The target is a peptidase S24/S26A/S26B/S26C domain-containing protein from Devosia sp. 66-22, or possibly one domain of it: MPKSVTEWGHCYYVPVTFTHLEPRACEGETLVFDRAKAATRGDLVCIRPKADPNNVLVGVLVSKGAKVFRVALSLDGSAVVTGKLNTAELHPAIGVMSTRLDTPEGREVHRRNVAKRQAVA

The starting design is a minibinder of 78 residues: GIILDLFGDVEPDKKLYELVEIKIINGYLYTLYVYKKDGKIIDILVRSTPLNKDDSSLSMYERAEIMIKFAKEYEASQ

Folding the sequences together gives this model.
Amino acid sequence: MPKSVTEWGHCYYVPVTFTHLEPRACEGETLVFDRAKAATRGDLVCIRPKADPNNVLVGVLVSKGAKVFRVALSLDGSAVVTGKLNTAELHPAIGVMSTRLDTPEGREVHRRNVAKRQAVA
Amino acid sequence: GIILDLFGDVEPDKKLYELVEIKIINGYLYTLYVYKKDGKIIDILVRSTPLNKDDSSLSMYERAEIMIKFAKEYEASQ
């Protein structure tokens, strides 16, 4: 896995500090987004505002029209962000990096996240 | 459902949506609109806009959490 966005040119990392997308993206993991790839319905996407590109939000792409997008902030779709494509870019996740496994704390988080995914599947 | 307009981009259809509550929290104005049909809440739309361009300390994530809480508290009070 690349360790820096600048090393790959198209990719960037967003730490998962939230739980509302579990088990698809679990707290303690890191998502990898590709700004050169087109997002499609059902992808995890990063909403990256053009005016403040470090102030991002991650969700599930519900729809993307010519000018307007809808992104769910939870897997059940109960809350949906709407916005304009001239205000923000949407980039799809291409992968997830596990937690740090070189500490007991990181190993415990990883074990719980695997269990969460197995319980849903 | 709950609809969030984090960018102030969505103009609610005033024939369908009624502005029912306003809050100011940490330099952002939050406006809550409700669409009701047959006495039941169908949609809640929350918009956030900054009161001052120089006060941008809240992340989009933090604002979304505030807006969801605002919508849920309103819904529970009905």

The site lies mostly on the target's strands. The binder's first strand pairs with one of them, its Ile2 and Leu4 making backbone hydrogen bonds along target Ser78, Val80 and Thr82. In the following loop, binder Phe7 rests against target Ile47, Pro49 and Thr87, while binder Asp9 hydrogen-bonds to target Thr87 and the backbone of Lys84. From the binder's helix, Met60 covers target Pro49, Asn55, Val56 and Leu57, and Tyr61 meets target Phe18, His20 and Leu57.

Every structure and every effect on binding described here is computed rather than measured. Each round makes replacements in the incumbent, the best binder so far, and is judged against it.

Round 1 changes Ile3 to Leu, Leu6 to Lys, Phe7 to Tyr and Met60 to Leu. The variant ranks far lower than the starting design, and no reliable complex is modelled. Lysine puts a charge where leucine lay against target Val81, and tyrosine adds a hydroxyl near target Ile47 and Pro49. Burying either polar group could be costly, but the four replacements cannot be judged separately.

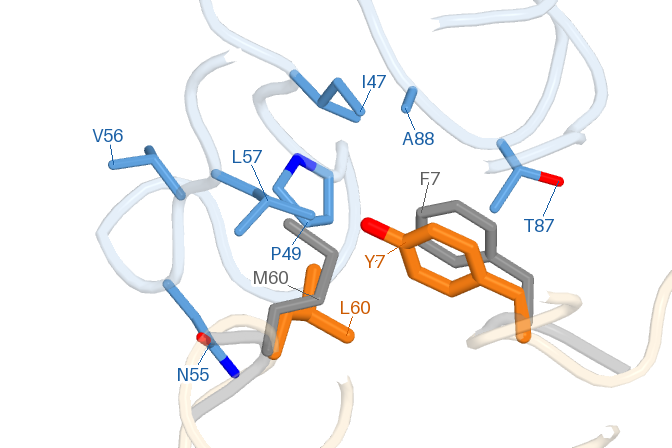
Phe7 to Tyr and Met60 to Leu are overlaid on the earlier pose, with old side chains gray, new ones orange, and target residues including Ile47, Pro49 and Leu57 blue. These views use one predicted model apiece and draw its polar contacts as dashes; the text counts only contacts that most of the models share.

Round 2 combines Asp9 to Asn, Met60 to Lys, Tyr61 to Glu and Ile68 to Tyr. Predicted binding is greatly reduced, and the binder's placement becomes uncertain. Two helix residues that shared target Leu57 are now charged, which plausibly suits that largely nonpolar surface poorly.

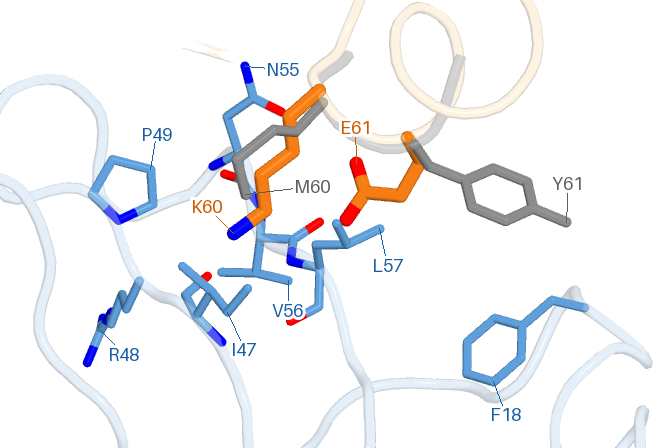
Met60 to Lys and Tyr61 to Glu are overlaid near target Phe18, Pro49 and Leu57.

Round 3 tries Gly1 to Leu and Lys14 to Pro. The pair is predicted to be beneficial, and this design becomes the incumbent. Glycine only grazed target Ser78, whereas leucine lies against target Val80, which binder Ile3 now reaches too. Added hydrophobic cover is a likely explanation. Position 14 has no lasting target contact either way, although proline might contribute by stiffening its loop.

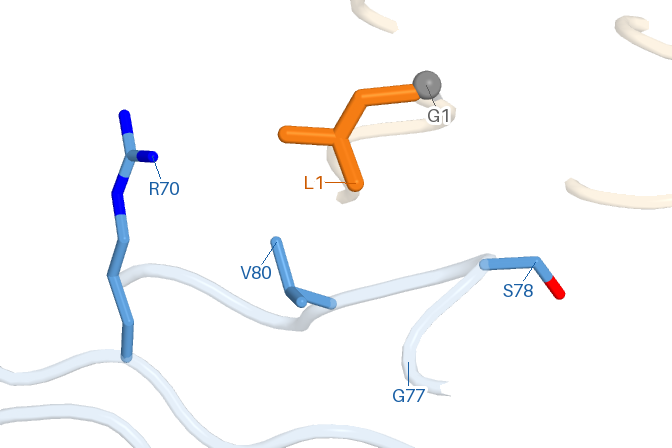
Gly1 to Leu is shown with target Arg70, Ser78 and Val80.

Round 4 brings Ile2 to His, Ser59 to Tyr, Met60 to Phe and Tyr61 to Phe. The predicted effect is strongly negative. His2 preserves the strand pairing, and Tyr59 gains contact with target Lys3 and Asn55. However, Phe61 lacks the hydrogen bond that the incumbent's tyrosine makes to the backbone of target Val58, and binder Ile3 and Phe7 lose target Val80 and Pro49, respectively. Any of these losses may matter.

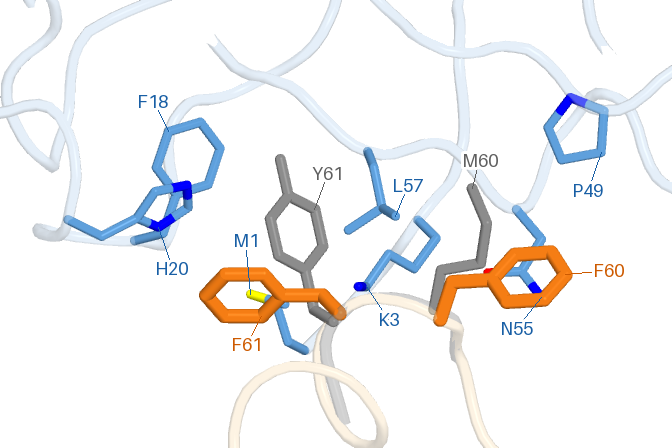
Tyr61 to Phe and Met60 to Phe appear with target Phe18, His20, Pro49 and Leu57.

Round 5 changes Ile3 to Val, Phe7 to Val, Met60 to Lys and Ile68 to Met. This variant ranks much lower and has no dependable docking arrangement. The valines offer less surface where Ile3 met target Val80 and Thr82 and where Phe7 met target Pro49 and Thr87. Lysine at position 60 is again a suspect, though it has not been tried alone.

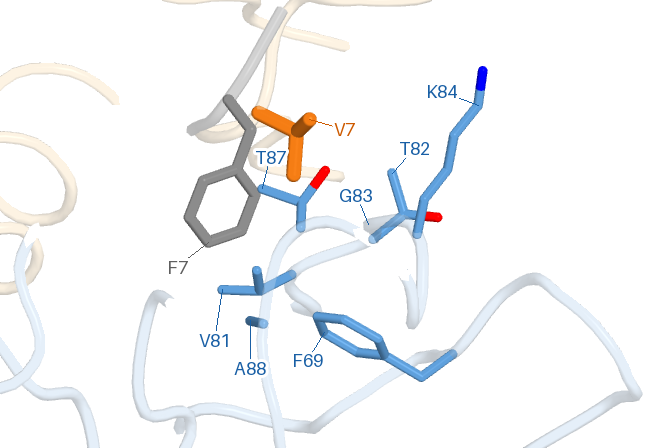
Phe7 to Val is overlaid near target Phe69, Val81 and Thr87.

Round 6 makes one replacement, Ile3 to Phe, and predicted binding is sharply reduced. The ring keeps contact with target Val80 but loses Thr82, while binder Leu1 and Ile2 come away from target Val80 and Ala79. Isoleucine branches at its beta carbon and favors strands; the larger ring appears to disturb packing along this one.

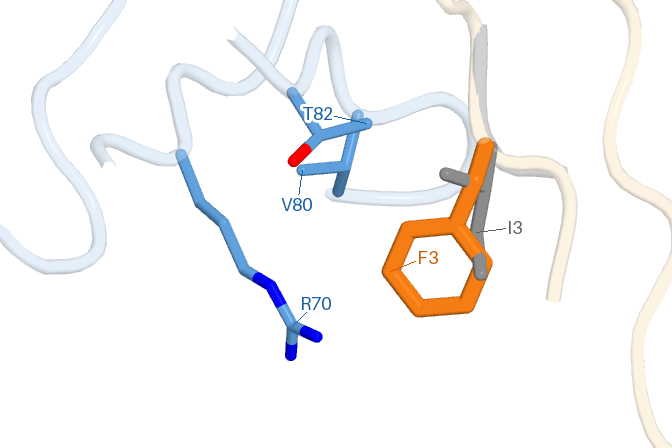
Ile3 to Phe is shown beside target Arg70, Val80 and Thr82.

Round 7 tests Ile2 to Val, Leu4 to Phe, Asp9 to Tyr and Ala64 to Glu. Together they are predicted to be highly deleterious. The binder docks differently, pairing its strand with target Ile94, Val96 and Ser98, while its Glu64 forms a salt bridge with target Arg100. These new contacts apparently do not make up for leaving the original strand partner.

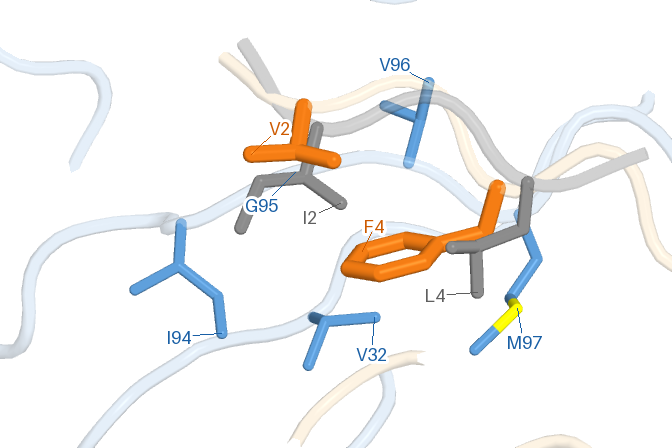
An overlay shows Leu4 to Phe and Ile2 to Val with target Val32, Ile94 and Val96.

Round 8 takes Met60 to Phe alone. The design ranks higher and becomes the incumbent. The ring loses target Val56 but retains Pro49, Asn55 and Leu57, and the backbone hydrogen bond to Asn55 persists. Binder Leu4, Phe7 and Asp9 gain packing on target Val80, Val81 and Gly83, although Ile3 loses its contacts and Asp9 loses a backbone hydrogen bond. The benefit may come from this wider resettling. Round 4's decline therefore probably reflects its other replacements, or their combination with this one.

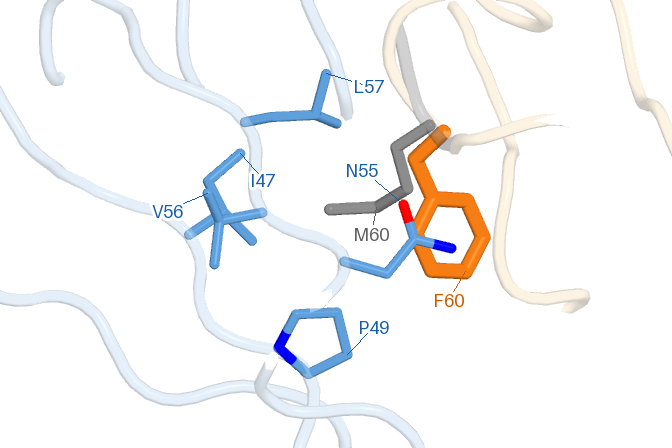
Met60 to Phe appears with target Pro49, Asn55, Val56 and Leu57.

Round 9 combines Leu1 to Gly, Val10 to Ile, Asp54 to Asn and Phe60 to Leu. Predicted binding is essentially unchanged, so the incumbent stays. Leu60 recovers target Val56, while Gly1 gives up target Val80. Ile10 only brushes target Val68, Thr82 and Gly83, and position 54 makes no sustained contact. Gains and losses may be cancelling.

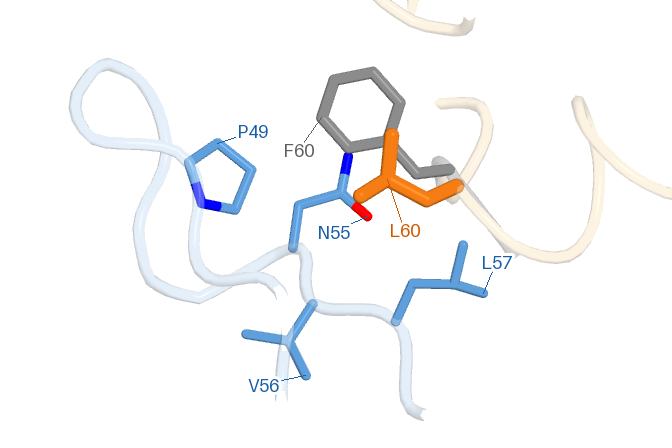
Phe60 to Leu is shown with target Pro49, Asn55, Val56 and Leu57.

Round 10 changes Asp9 to Glu, and the predicted effect is large and negative. Glutamate still hydrogen-bonds to target Thr87 and the Lys84 backbone, but it loses Gly83, and binder Phe7 trades target Val81 for Gly83. These modest differences do not explain so large a drop. Perhaps the extra methylene makes the same bonds harder to form without strain.

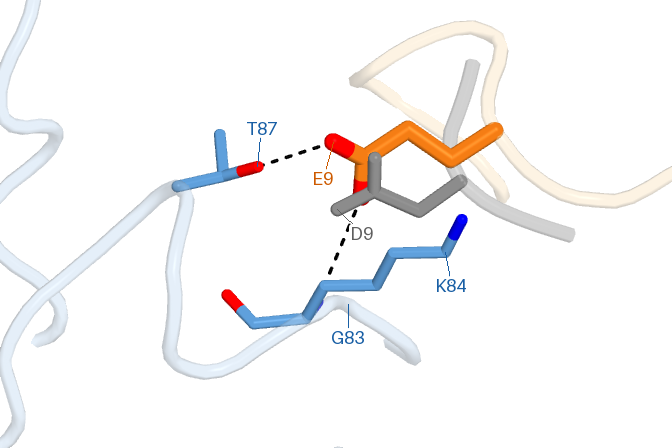
Asp9 to Glu is drawn with target Gly83, Lys84 and Thr87.

Round 11 brings Asp5 to Ser, Val10 to Ile, Phe60 to Leu and Glu65 to Met. Predicted binding is improved, and all four pass into the new incumbent. Where valine met only target Thr82, Ile10 also lies against Val68, Gly83 and Lys84. Leu60 reaches target Val56, and binder Ile3 regains target Val80 and Thr82. Ser5 and Met65 merely skim target Thr82 and Leu73, though each removes a negative charge at the rim. Ile10 and Leu60 were also present in the neutral round 9, so the gain seems to depend on keeping Leu1, on the rim replacements, or on both.

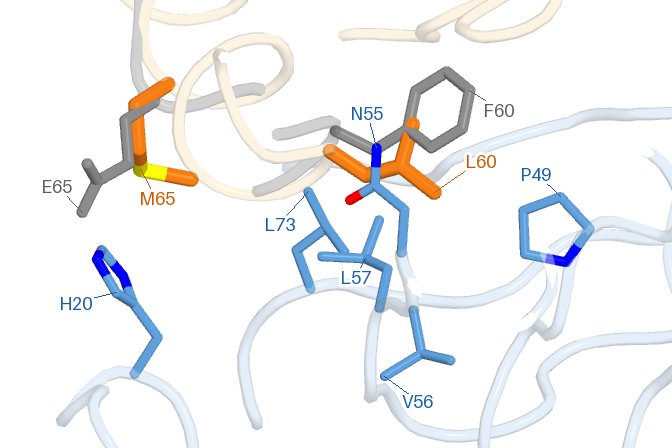
Phe60 to Leu and Glu65 to Met appear with target Pro49, Val56, Leu57 and Leu73.

Round 12 tries Leu1 to Gly, Ser5 to Asp, Ile10 to Glu and Met65 to Lys. The variant ranks lower. Glu10 forms a salt bridge with target Lys84 but abandons Val68, Thr82 and Gly83, and binder positions 1 and 3 both lose target Val80. Charge pairs at a surface compete with water, and this one seems not to repay the lost packing.

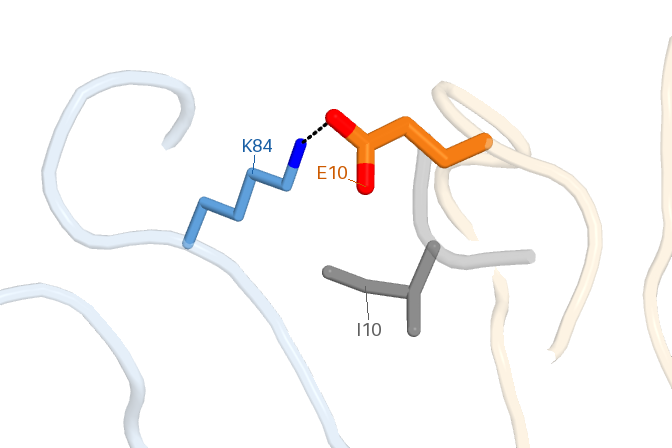
An overlay shows Ile10 to Glu beside target Lys84.

Round 13 pairs Ser5 to Ile with Ser59 to Asp. These are predicted to be strongly deleterious, and the binder cannot be placed with confidence. The serines made only glancing contact with target Thr82 and Asn55, respectively, so the old contacts leave this result unexplained.

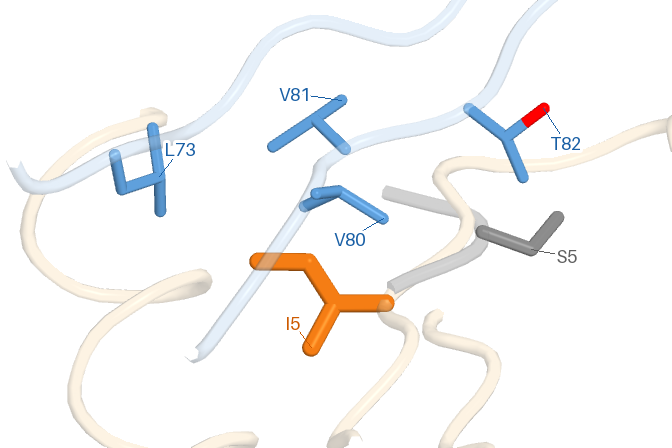
Ser5 to Ile is overlaid near target Leu73, Val81 and Thr82.

Round 14 changes Ile10 to Glu and Ile68 to Phe, and the design ranks far lower. It adopts another pose, with Glu10 bridging to target Arg107 and Phe68 lying among target Trp8, Val32 and Ile94. Glu10 was compatible with contact at target Lys84 in round 12, which hints that the ring fits poorly where Ile68 met target Ala79. Neither replacement is isolated, however.

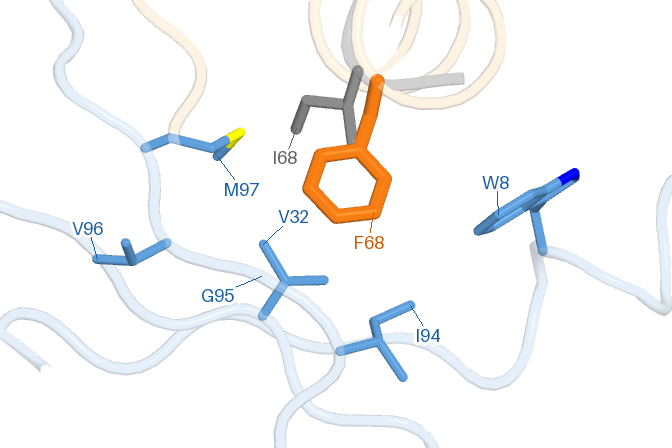
An overlay shows Ile68 to Phe with target Trp8, Val32, Ile94 and Met97.

Round 15 tests Ile2 to Phe, Ile3 to Met, Leu6 to Phe and Met65 to Leu. Predicted binding is much reduced. Met3 and Phe6 add contacts with target Arg70 and Leu57, but the binder shifts. Its position 2 loses target Ala79, and its Phe7, Ile10 and Leu60 lose target Thr87, Val68 and Pro49. All four new residues are hydrophobic, so shape is the likelier problem.

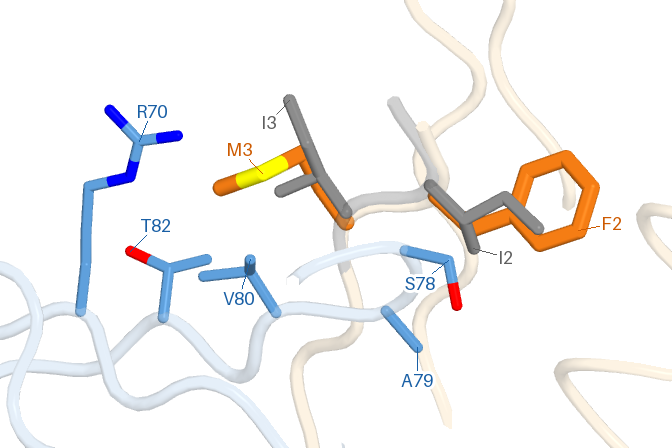
Ile3 to Met and Ile2 to Phe are shown with target Arg70, Ala79 and Val80.

Round 16 combines Ile2 to Thr, Asp9 to Leu, Ser59 to Tyr and Leu60 to Gln. The predicted effect is strongly negative, and the binder slips from its position. Leucine cannot reproduce the aspartate's side-chain hydrogen bonds to target Thr87 and the Lys84 backbone. Meanwhile, Thr2 loses target Ala79 and Gln60 retains only target Asn55. Both polar anchoring and nonpolar packing appear to suffer.

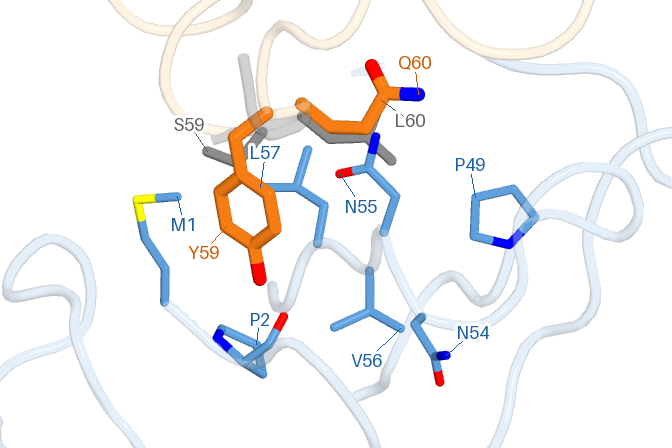
Leu60 to Gln and Ser59 to Tyr appear with target Pro2, Pro49, Asn55 and Leu57.

Round 17 brings Ile3 to Trp, Leu4 to Tyr, Asp9 to Ser and Leu58 to Thr. The variant ranks far below the incumbent, without a trustworthy bound structure. Large rings may crowd the pairing along target Val80 and Thr82, consistent with round 6, and serine may be too short to replace the hydrogen bonds of binder Asp9.

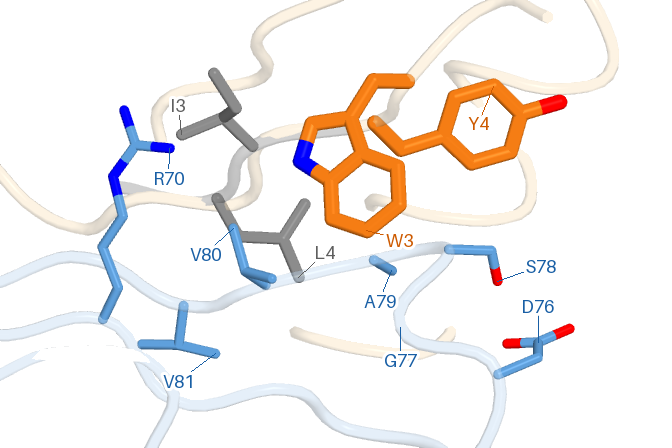
Leu4 to Tyr and Ile3 to Trp are overlaid near target Arg70, Val80 and Val81.

Round 18 changes Leu60 to Asn, which is predicted to be neutral, and the incumbent stays. Asparagine gives up target Pro49 and Val56, keeps Asn55 and Leu57, and adds a hydrogen bond to the Asn55 backbone. Binder Leu6 also moves from target Val81 to Leu57. The added bond may offset the lost packing, so this position need not be strictly hydrophobic.

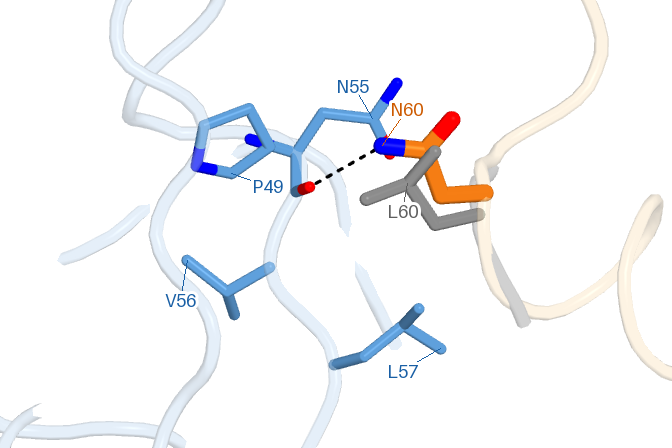
Leu60 to Asn is drawn with target Pro49, Asn55, Val56 and Leu57.

The best design overall is the one from round 11: LIILSLFGDIEPDPKLYELVEIKIINGYLYTLYVYKKDGKIIDILVRSTPLNKDDSSLSLYERAMIMIKFAKEYEASQ

It ranks far higher than the start and has a confidently predicted interface. It carries Gly1 to Leu, Asp5 to Ser, Val10 to Ile, Lys14 to Pro, Met60 to Leu and Glu65 to Met.

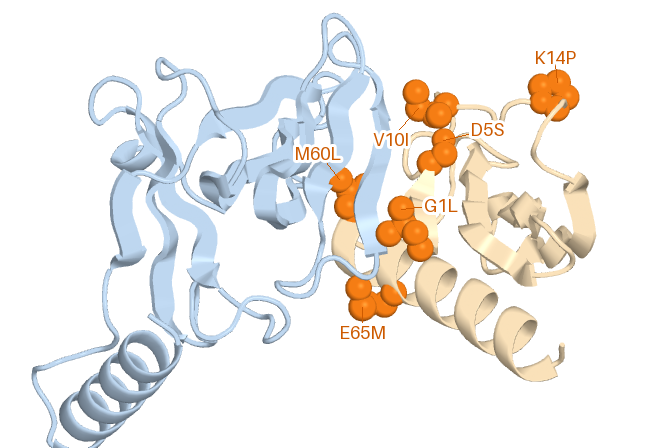
The whole final complex shows the target in pale blue and the binder in pale orange, with side chains that differ from the start as orange spheres.

For this target, the predictions favor a binder strand that pairs with target Ser78, Val80 and Thr82 and carries aliphatic side chains, here Leu1, Ile2, Ile3 and Leu4. In the binder's loop, they favor a short aspartate at position 9 to bond with target Thr87 and the Lys84 backbone. Hydrophobic residues surround it: Leu6 on target Val81, Phe7 among target Ile47, Pro49, Phe69 and Thr87, and Ile10 reaching target Val68. On the binder's helix, position 60 accepts leucine or phenylalanine against target Pro49 and Leu57, or an asparagine that bonds to target Asn55. The best design also keeps Tyr61 against target Phe18, His20 and Leu57, and Ile68 on target Ala79.

The clearest things to avoid are phenylalanine at binder position 3 and glutamate at position 9, each predicted to be highly deleterious alone. With less certainty, because they come only in combinations, the predictions also disfavor aromatic rings at binder positions 2, 4 and 68, charges at 6, 10, 60 and 61, and replacements of Ser59.